# Shaping a minibinder against leucine carboxyl methyltransferase

A lone arginine stands out at this site on leucine carboxyl methyltransferase, the target. Its positively charged tip and long, partly nonpolar stem project from a helix, on a surface otherwise rich in aromatic and aliphatic side chains.

The target sequence, possibly a single domain of the protein: MKTKLNDISETMLIPLYSRSCETRKIDGMIQDPKAIEMVSNIDHDFSKLENSKTTQLGVSCRTLILDEQTKKFIKENPDGVCISVGCGLDTRFECVNNGKITWYDLDLPEVIDIRKQFFDNNDQQKMISESIFDESWIYKLIIKEKMFYLYLKEF

The starting design, a 69-residue minibinder: SVEKLKDKGEYEIVIQAKGKNLQPVLKKILSILMEFKGEIDSTKDKETREELIKEMAKKLAEMIEELEK

Here is the predicted structure of the unmutated complex.
């Protein structure tokens, strides 16, 4: 049974699709089998997201840069905290996880409801279903004395 | 530090900060974001919108730099 997208912006699908395409390449720079799983199980015509090779290359390079920046933080802070605000359908945790970091994915309820079909809360990865502009999510973070890395998607 | 990445007229802001007490830092970050959200959302001109985002990123960077003193 495929996951339906209810009024979710296509912009959330572009990075996911790019990661899945790069993962399918023999010489791809990204290994993200979760992205492939998600693309296969979402009820959407991804052929409409086929852009020029220049556009797809730019999206792939941006996602790779963010992956590498995250990996650098994790190497320097192996038990650190990563907070993805406006996470969309991001799969970065699967690619950068070291088994020790804490990861928070924050987005609106309608987005988190979709994410819950592919991800579960666990000791490391936790979803927060709230608006970024409501301070309440700040009090749900358990960081203690750890270093943190914060992603903020554009408005 | 505050970094932004441009992608099809959209920006991502990446903030790295160190510290024991996250809540005051996050509240200040959110306050700056809310200060600019209304203007950014209501601005149709792409160049003006980009300047607002740059100003927001600058304020975030200055706030982070001062907290790390």
């Amino acid at each position: 049974m495929k996951t339906k997208l209810n009024d979710i912006s296509e912009t959330m699908l572009i990075p996911l699709y790019s990661r899945s395409c790069e993962t399918r390449k023999i010489d791809g720079m990204i290994q993200d089998p979760k992205a492939i799983e998600m693309v296969s199980n979402i009820d959407h015509d991804f052929s409409k997201l086929e852009n020029s090779k220049t556009t797809q290359l730019g999206v792939s390079c941006r996602t790779l840069i963010l992956d590498e920046q995250t990996k650098k933080f994790i190497k320097e802070n192996p038990d650190g905290v990563c907070i993805s605000v406006g996470c969309g359908l991001d799969t970065r945790f699967e690619c950068v996880n070291n088994g020790k970091i804490t990861w928070y994915d924050l987005d609106l309820p309608e987005v988190i409801d979709i994410r819950k079909q592919f991800f579960d809360n666990n000791d490391q990865q936790k979803m927060i279903s709230e608006s970024i502009f409501d301070e309440s999510w700040i009090y749900k973070l358990i960081i203690k004395e750890k270093m943190f890395y914060l992603y903020l998607k554009e408005f | 530090s505050v970094e932004k990445l441009k992608d099809k007229g959209e920006y991502e802001i990446v903030i790295q900060a160190k510290g024991k007490n996250l809540q005051p830092v996050l509240k200040k970050i959110l306050s700056i974001l809310m200060e600019f959200k209304g203007e950014i959302d209501s601005t149709k001109d792409k160049e003006t919108r980009e300047e607002l985002i740059k100003e927001m990123a600058k304020k975030l960077a200055e706030m982070i730099e001062e907290l790390e003193k």

Every gain, loss or lack of change described here is a computational estimate, as is every structure, and none has been measured.

At the start, the binder's second strand forms backbone hydrogen bonds with target Leu150 and Leu152. Its first strand lies against target Arg62 and Leu66, its first helix covers the region around target Ile138, and its second helix reaches target Phe155. Each mutant is made from the best design so far, and its substitutions are carried forward only if it improves on that design.

## 1. Gly19Gln and Lys20Thr

With Gly19Gln and Lys20Thr, the mutant is a comparable predicted binder to the starting design. Both loop positions originally only graze the target. Gln19 now rests against target Phe148 and Thr20 against target Glu145, but the added contact brings no clear benefit.

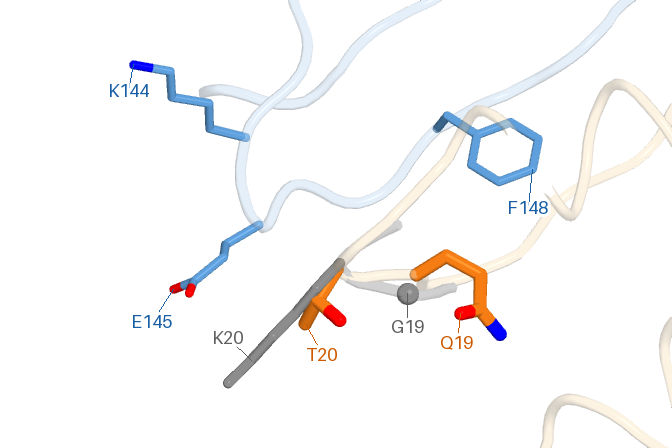
Gly19Gln and Lys20Thr near target Lys144, Glu145 and Phe148, with old side chains gray, new ones orange and target residues blue. Here and below, any dashes link polar atoms that lie close in one sampled model; the text counts only contacts that most of the models share.

## 2. Asp7Glu and Gln23Ser

Asp7Glu with Gln23Ser leaves predicted binding about the same. On the first strand, position 7 gives up its salt bridge to target Arg62. On the first helix, the short serine loses most of glutamine's contact with target Ile138 and Tyr139. A new hydrogen bond from binder Glu12 to target Tyr151 may compensate.

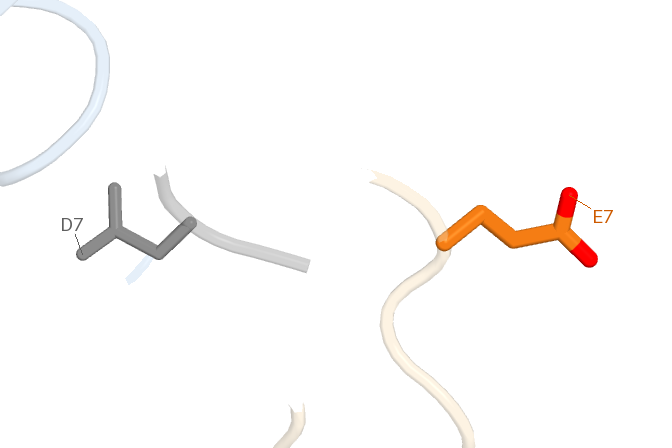
Asp7Glu, with the old binder laid onto the new pose and no target residue close enough to draw.

## 3. Gln16Arg

Gln16Arg gives neither a better nor a poorer predicted binder. This second-strand position stays against target Tyr149, and the longer arginine adds a hydrogen bond to target Gln69. Such a bond may be worth little because it replaces bonds to water.

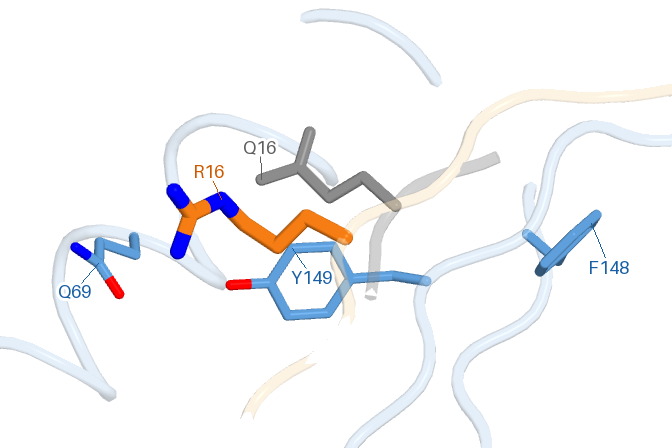
Gln16Arg beside target Gln69, Phe148 and Tyr149.

## 4. Ile13Val and Lys27Arg

Combining Ile13Val and Lys27Arg yields a similar predicted binder. Strand position 13 loses its backbone hydrogen bond to target Leu152, and helix position 27 its hydrogen bond to target Tyr139. The contacts do not explain why these losses are tolerated.

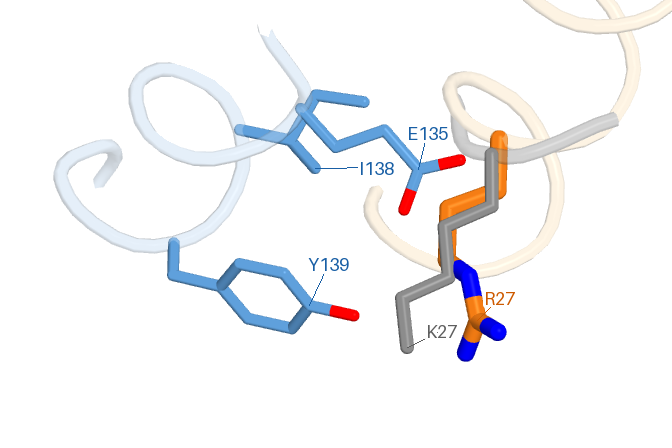
Lys27Arg near target Glu135, Ile138 and Tyr139.

## 5. Glu10Ser, Leu26Met and Arg49Trp

Glu10Ser, Leu26Met and Arg49Trp together make little difference to predicted binding. Ser10 removes a negative charge beside target Glu154. In the first helix, Met26 keeps target Ile138 but trades Trp137 and Leu150 for Phe148. In the second, Trp49 loses arginine's hydrogen bond to the backbone of target Phe155. Gains and losses may cancel.

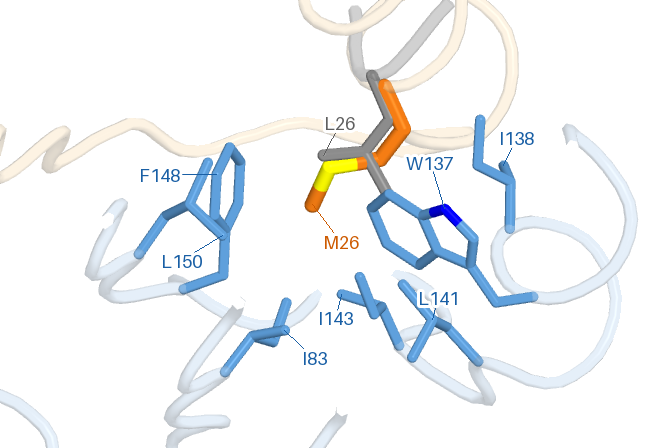
Leu26Met among target Trp137, Ile138, Phe148 and Leu150.

## 6. Leu5Ile and Ile53Ser

The Leu5Ile and Ile53Ser mutant is a roughly equal predicted binder, so the starting design still stands. Isoleucine, the same size as leucine, meets the same target residues, Arg62 and Leu66. Position 53 in the second helix, previously without a steady partner, gains a hydrogen bond to target Glu154, to no evident advantage.

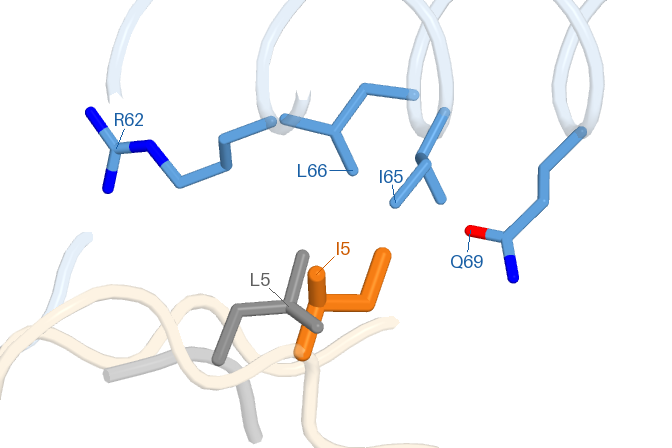
Leu5Ile beside target Arg62, Ile65, Leu66 and Gln69.

## 7. Glu12Asp and Gly19Pro

Glu12Asp with Gly19Pro makes a better predicted binder, and both are carried forward. On the second strand, Asp12 keeps the salt bridge to target Arg62 and adds hydrogen bonds to target Tyr151 and the Glu154 backbone. The shorter acid seems to place its charge where these partners converge. Next door, binder Tyr11 gains a backbone hydrogen bond with target Phe155.

Pro19 settles against target Phe148 and may stiffen a loop that glycine left flexible. Either substitution could account for the gain.

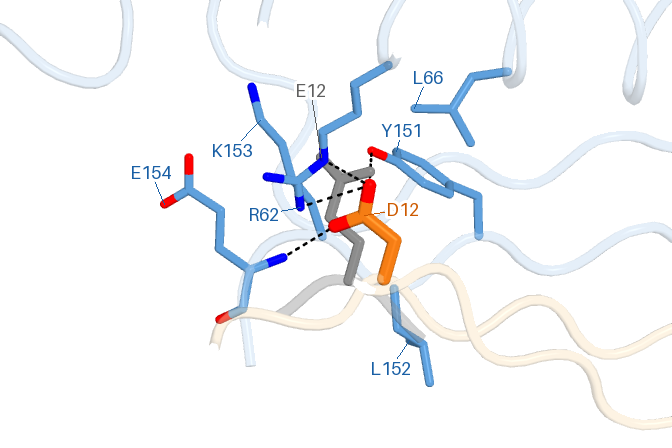
Glu12Asp among target Arg62, Tyr151, Lys153 and Glu154.

## 8. Asp7Phe and Leu26Phe

With Asp7Phe and Leu26Phe, the mutant is a better predicted binder and becomes the best design so far. Phe7 forfeits the salt bridge to target Arg62 but lies against that residue, Ile65 and Leu66. Where Leu26 touched target Trp137 and Ile138, Phe26 also reaches Ile83, Leu141, Ile143 and Phe148. Both rings plausibly bury more nonpolar surface, although their contributions cannot be separated.

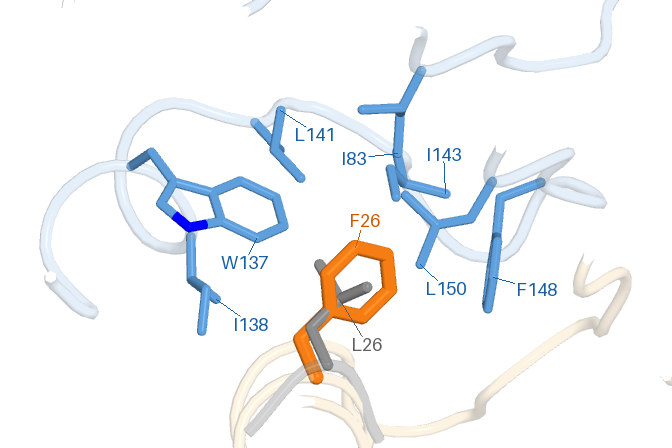
Leu26Phe among target Ile83, Trp137, Ile138, Leu141, Ile143 and Phe148.

## 9. Phe7Thr, Leu30Phe and Leu33Ile

Phe7Thr, Leu30Phe and Leu33Ile produce a poorer predicted binder. The small threonine retains target Arg62 but loses Ile65 and Leu66. In the first helix, Phe30 adds target Phe133 and Asp134 to its neighbours, while Ile33 stays on target Leu152. Losing the ring at position 7 is a plausible cause, though the helix substitutions may contribute.

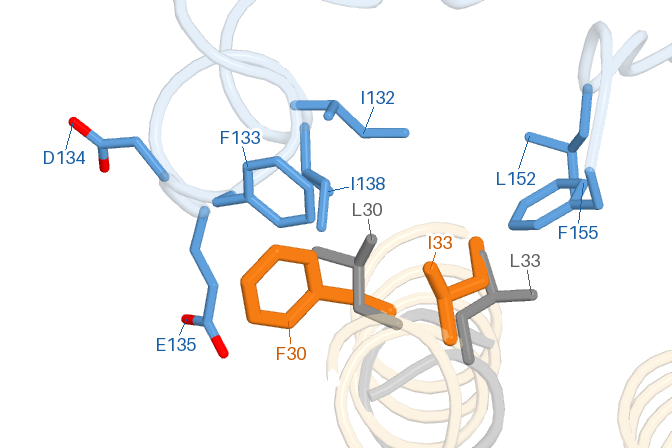
Leu30Phe and Leu33Ile near target Phe133, Asp134, Glu135, Ile138 and Leu152.

## 10. Asp12Tyr and Lys20Gln

Introducing Asp12Tyr and Lys20Gln gives a poorer predicted binder. Tyrosine lies across the target and hydrogen-bonds to its Arg62, but the salt bridge disappears, along with the hydrogen bonds to target Tyr151 and Glu154. Loop position 20 has no lasting contact before or after, so suspicion falls on the loss of aspartate.

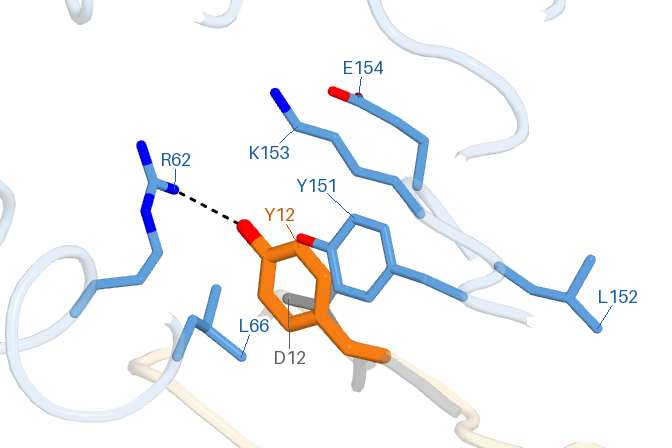
Asp12Tyr among target Arg62, Leu66, Tyr151 and Lys153.

## 11. Leu5Phe

Leu5Phe makes a better predicted binder and is kept. By this stage Leu5 only brushes target Leu66 and Gln69, whereas phenylalanine sits against both and reaches Ile65. As the only substitution, it earns the credit. The larger ring probably spans a gap between the first strand and the target helix, which would also explain why the earlier isoleucine offered no evident gain.

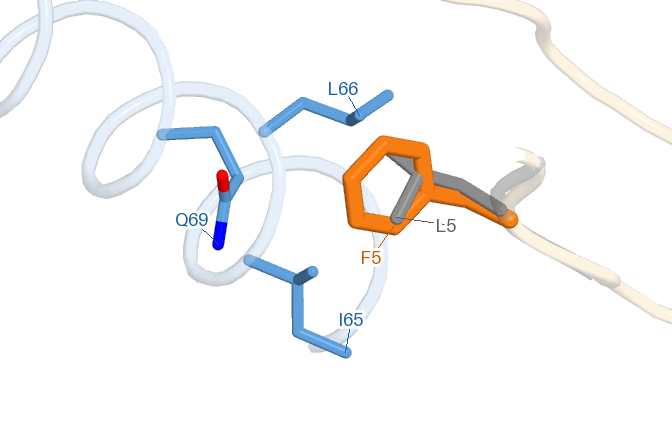
Leu5Phe beside target Ile65, Leu66 and Gln69.

## 12. Lys37Trp and Arg49Leu

The mutant carrying Lys37Trp and Arg49Leu is a poorer predicted binder. In the first helix, Trp37 touches target Phe133 just as lysine did, finding no new partner for its bulk. Leu49 cannot supply arginine's hydrogen bond to the backbone of target Phe155. Mutant 5 lost that bond without a net penalty, so position 37 may matter here, but the cause is uncertain.

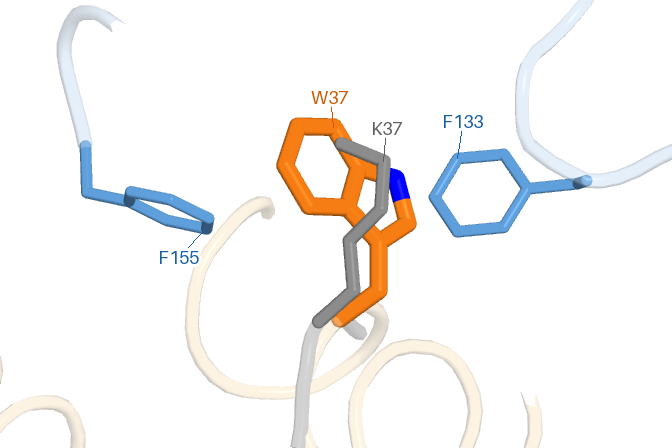
Lys37Trp near target Phe133 and Phe155.

## 13. Val14Ala and Lys37Met

Val14Ala plus Lys37Met results in a poorer predicted binder. Ala14 still meets target Tyr149, and Met37 touches target Phe155 as well as Phe133, but binder Phe5 slips off target Ile65. Alanine covers less surface and favors strands less than valine, which may be the problem. Replacing Lys37 is another candidate, shared with the previous mutant.

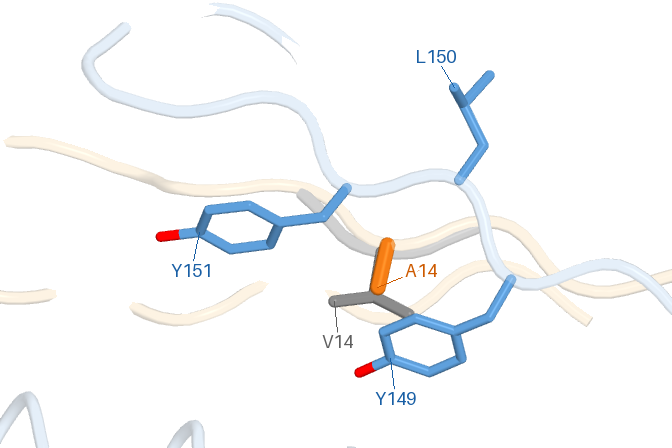
Val14Ala beside target Tyr149, Leu150 and Tyr151.

## 14. Glu51Lys

Glu51Lys leaves predicted binding essentially unchanged. Neither side chain at this second-helix position engages the target consistently, which probably explains why reversing the charge matters so little.

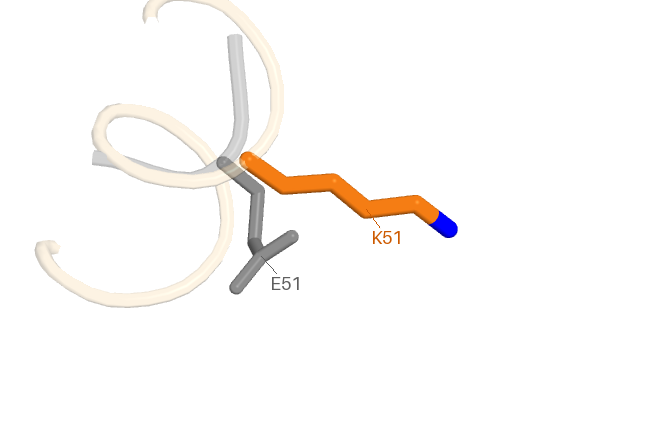
Glu51Lys, with no target residue close enough to draw.

## 15. Glu10Asp and Val14Ile

With Glu10Asp and Val14Ile on the second strand, the mutant is a comparable predicted binder. Asp10 gains contact with target Glu154 and Phe155, yet still holds a negative charge near that glutamate. Ile14 rests on target Tyr149, as valine did.

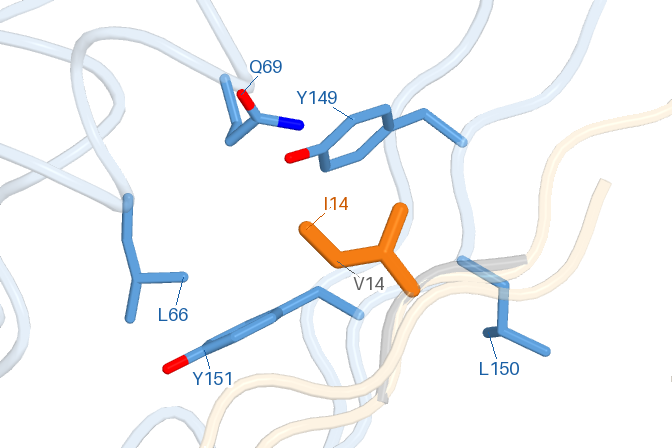
Val14Ile in the double mutant, near target Leu66, Gln69, Tyr149 and Tyr151.

## 16. Val14Ile

Val14Ile alone is a predicted binder on a par with the best design so far. Contact with target Tyr149 persists, and either branched, strand-favoring side chain seems adequate. This also suggests that Glu10Asp had little effect in the previous mutant.

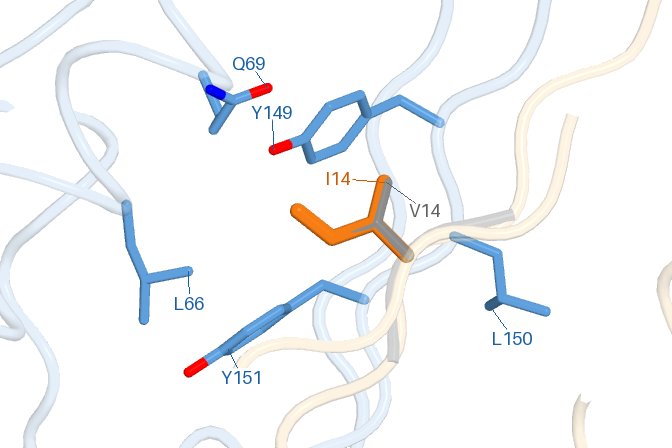
Val14Ile alone, near target Leu66, Gln69, Tyr149 and Tyr151.

## 17. Gln16Lys, Ala17Ile and Gln23Arg

Gln16Lys, Ala17Ile and Gln23Arg give a better predicted binder, and all three are carried forward. Lys16 keeps target Phe73 and Tyr149, Ile17 keeps the backbone hydrogen bond to target Phe148, and Arg23 keeps target Ile138 and Tyr139. Binder Ile40 gains target Phe155, while some packing around target Phe148 and Leu150 is lost. These contacts do not explain the improvement, though isoleucine might stabilize the strand.

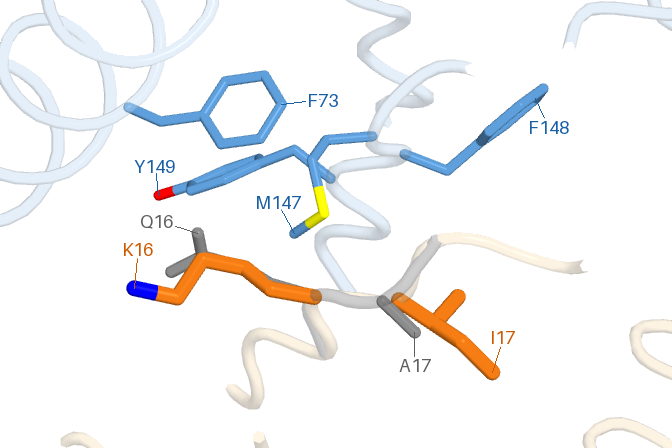
Gln16Lys and Ala17Ile beside target Phe73, Met147, Phe148 and Tyr149.

## 18. Asp12Val and Arg23Tyr

Pairing Asp12Val with Arg23Tyr makes a poorer predicted binder. Val12 touches only target Leu66, giving up the salt bridge to Arg62 and the hydrogen bonds to Tyr151 and Glu154. Tyr23 retains arginine's neighbours. As in mutant 10, losing aspartate is the likelier cause, and a new salt bridge from binder Glu10 to target Arg62 does not rescue the design.

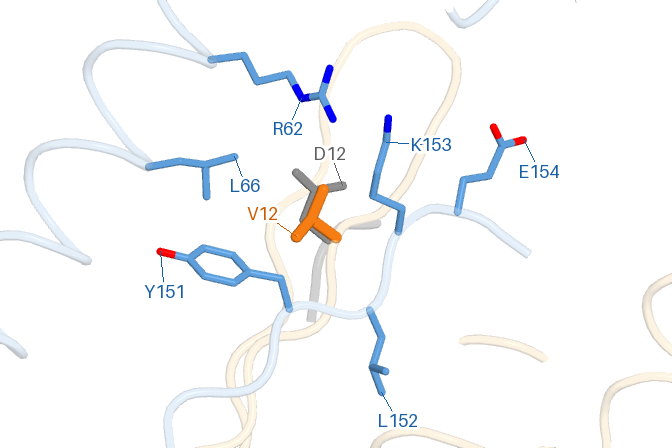
Asp12Val among target Arg62, Leu66, Tyr151 and Glu154.

## 19. Glu3Gly and Phe7Tyr

The Glu3Gly and Phe7Tyr mutant is a poorer predicted binder. Tyr7 loses phenylalanine's hold on target Arg62, Ile65 and Leu66, and binder Phe5 also leaves Ile65. The added hydroxyl may be hard to accommodate there. Alternatively, although Glu3 only skimmed target Gln69, glycine in its place may loosen the first strand.

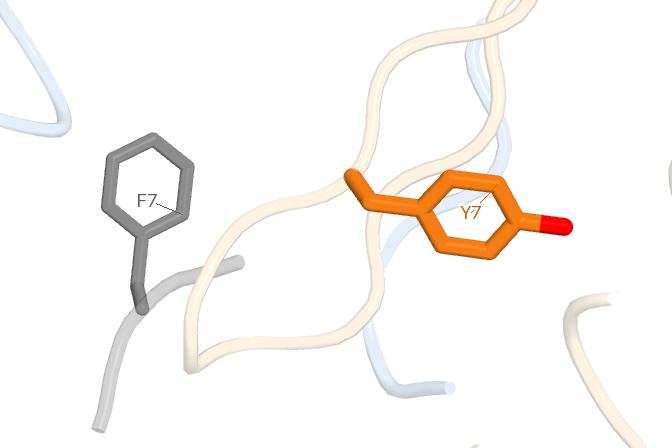
Phe7Tyr, with the old binder laid onto the new pose and no target residue close enough to draw.

## The final design and what the target wants

The best design overall is mutant 17, a far better predicted binder than the start, with a confidently modelled interface. It carries Leu5Phe, Asp7Phe, Glu12Asp, Gln16Lys, Ala17Ile, Gly19Pro, Gln23Arg and Leu26Phe.

Its sequence: SVEKFKFKGEYDIVIKIKPKNLRPVFKKILSILMEFKGEIDSTKDKETREELIKEMAKKLAEMIEELEK

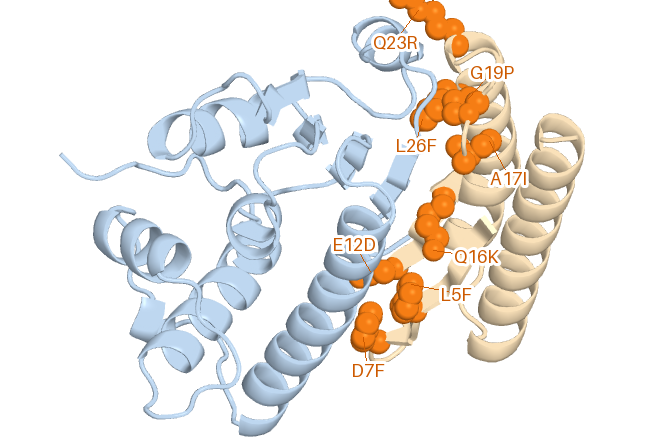
The final complex, with the target pale blue, the binder pale orange and side chains that differ from the start as orange spheres.

The predictions favor a binder strand that pairs with the target's backbone from Phe148 to Phe155, through binder positions 11, 13, 15 and 17. On that strand they favor a short acid at position 12, linking target Arg62, Tyr151 and Glu154, and valine or isoleucine at 14. Proline at 19 follows in the loop, against target Phe148.

Around this strand, the predictions favor broad nonpolar contact. Phenylalanines at binder positions 5 and 7 cover target Ile65 and Leu66, and another at 26 occupies the pocket around target Trp137 and Phe148. Binder Leu30, Leu33, Met34 and Lys37 extend the cover toward target Phe133 and Phe155. Among the retained substitutions, only Leu5Phe is tested alone.

The predictions argue against uncharged replacements for binder Asp12. Less certainly, since each comes with other substitutions, they also argue against threonine or tyrosine at 7, glycine at 3, alanine at 14, and tryptophan or methionine at 37.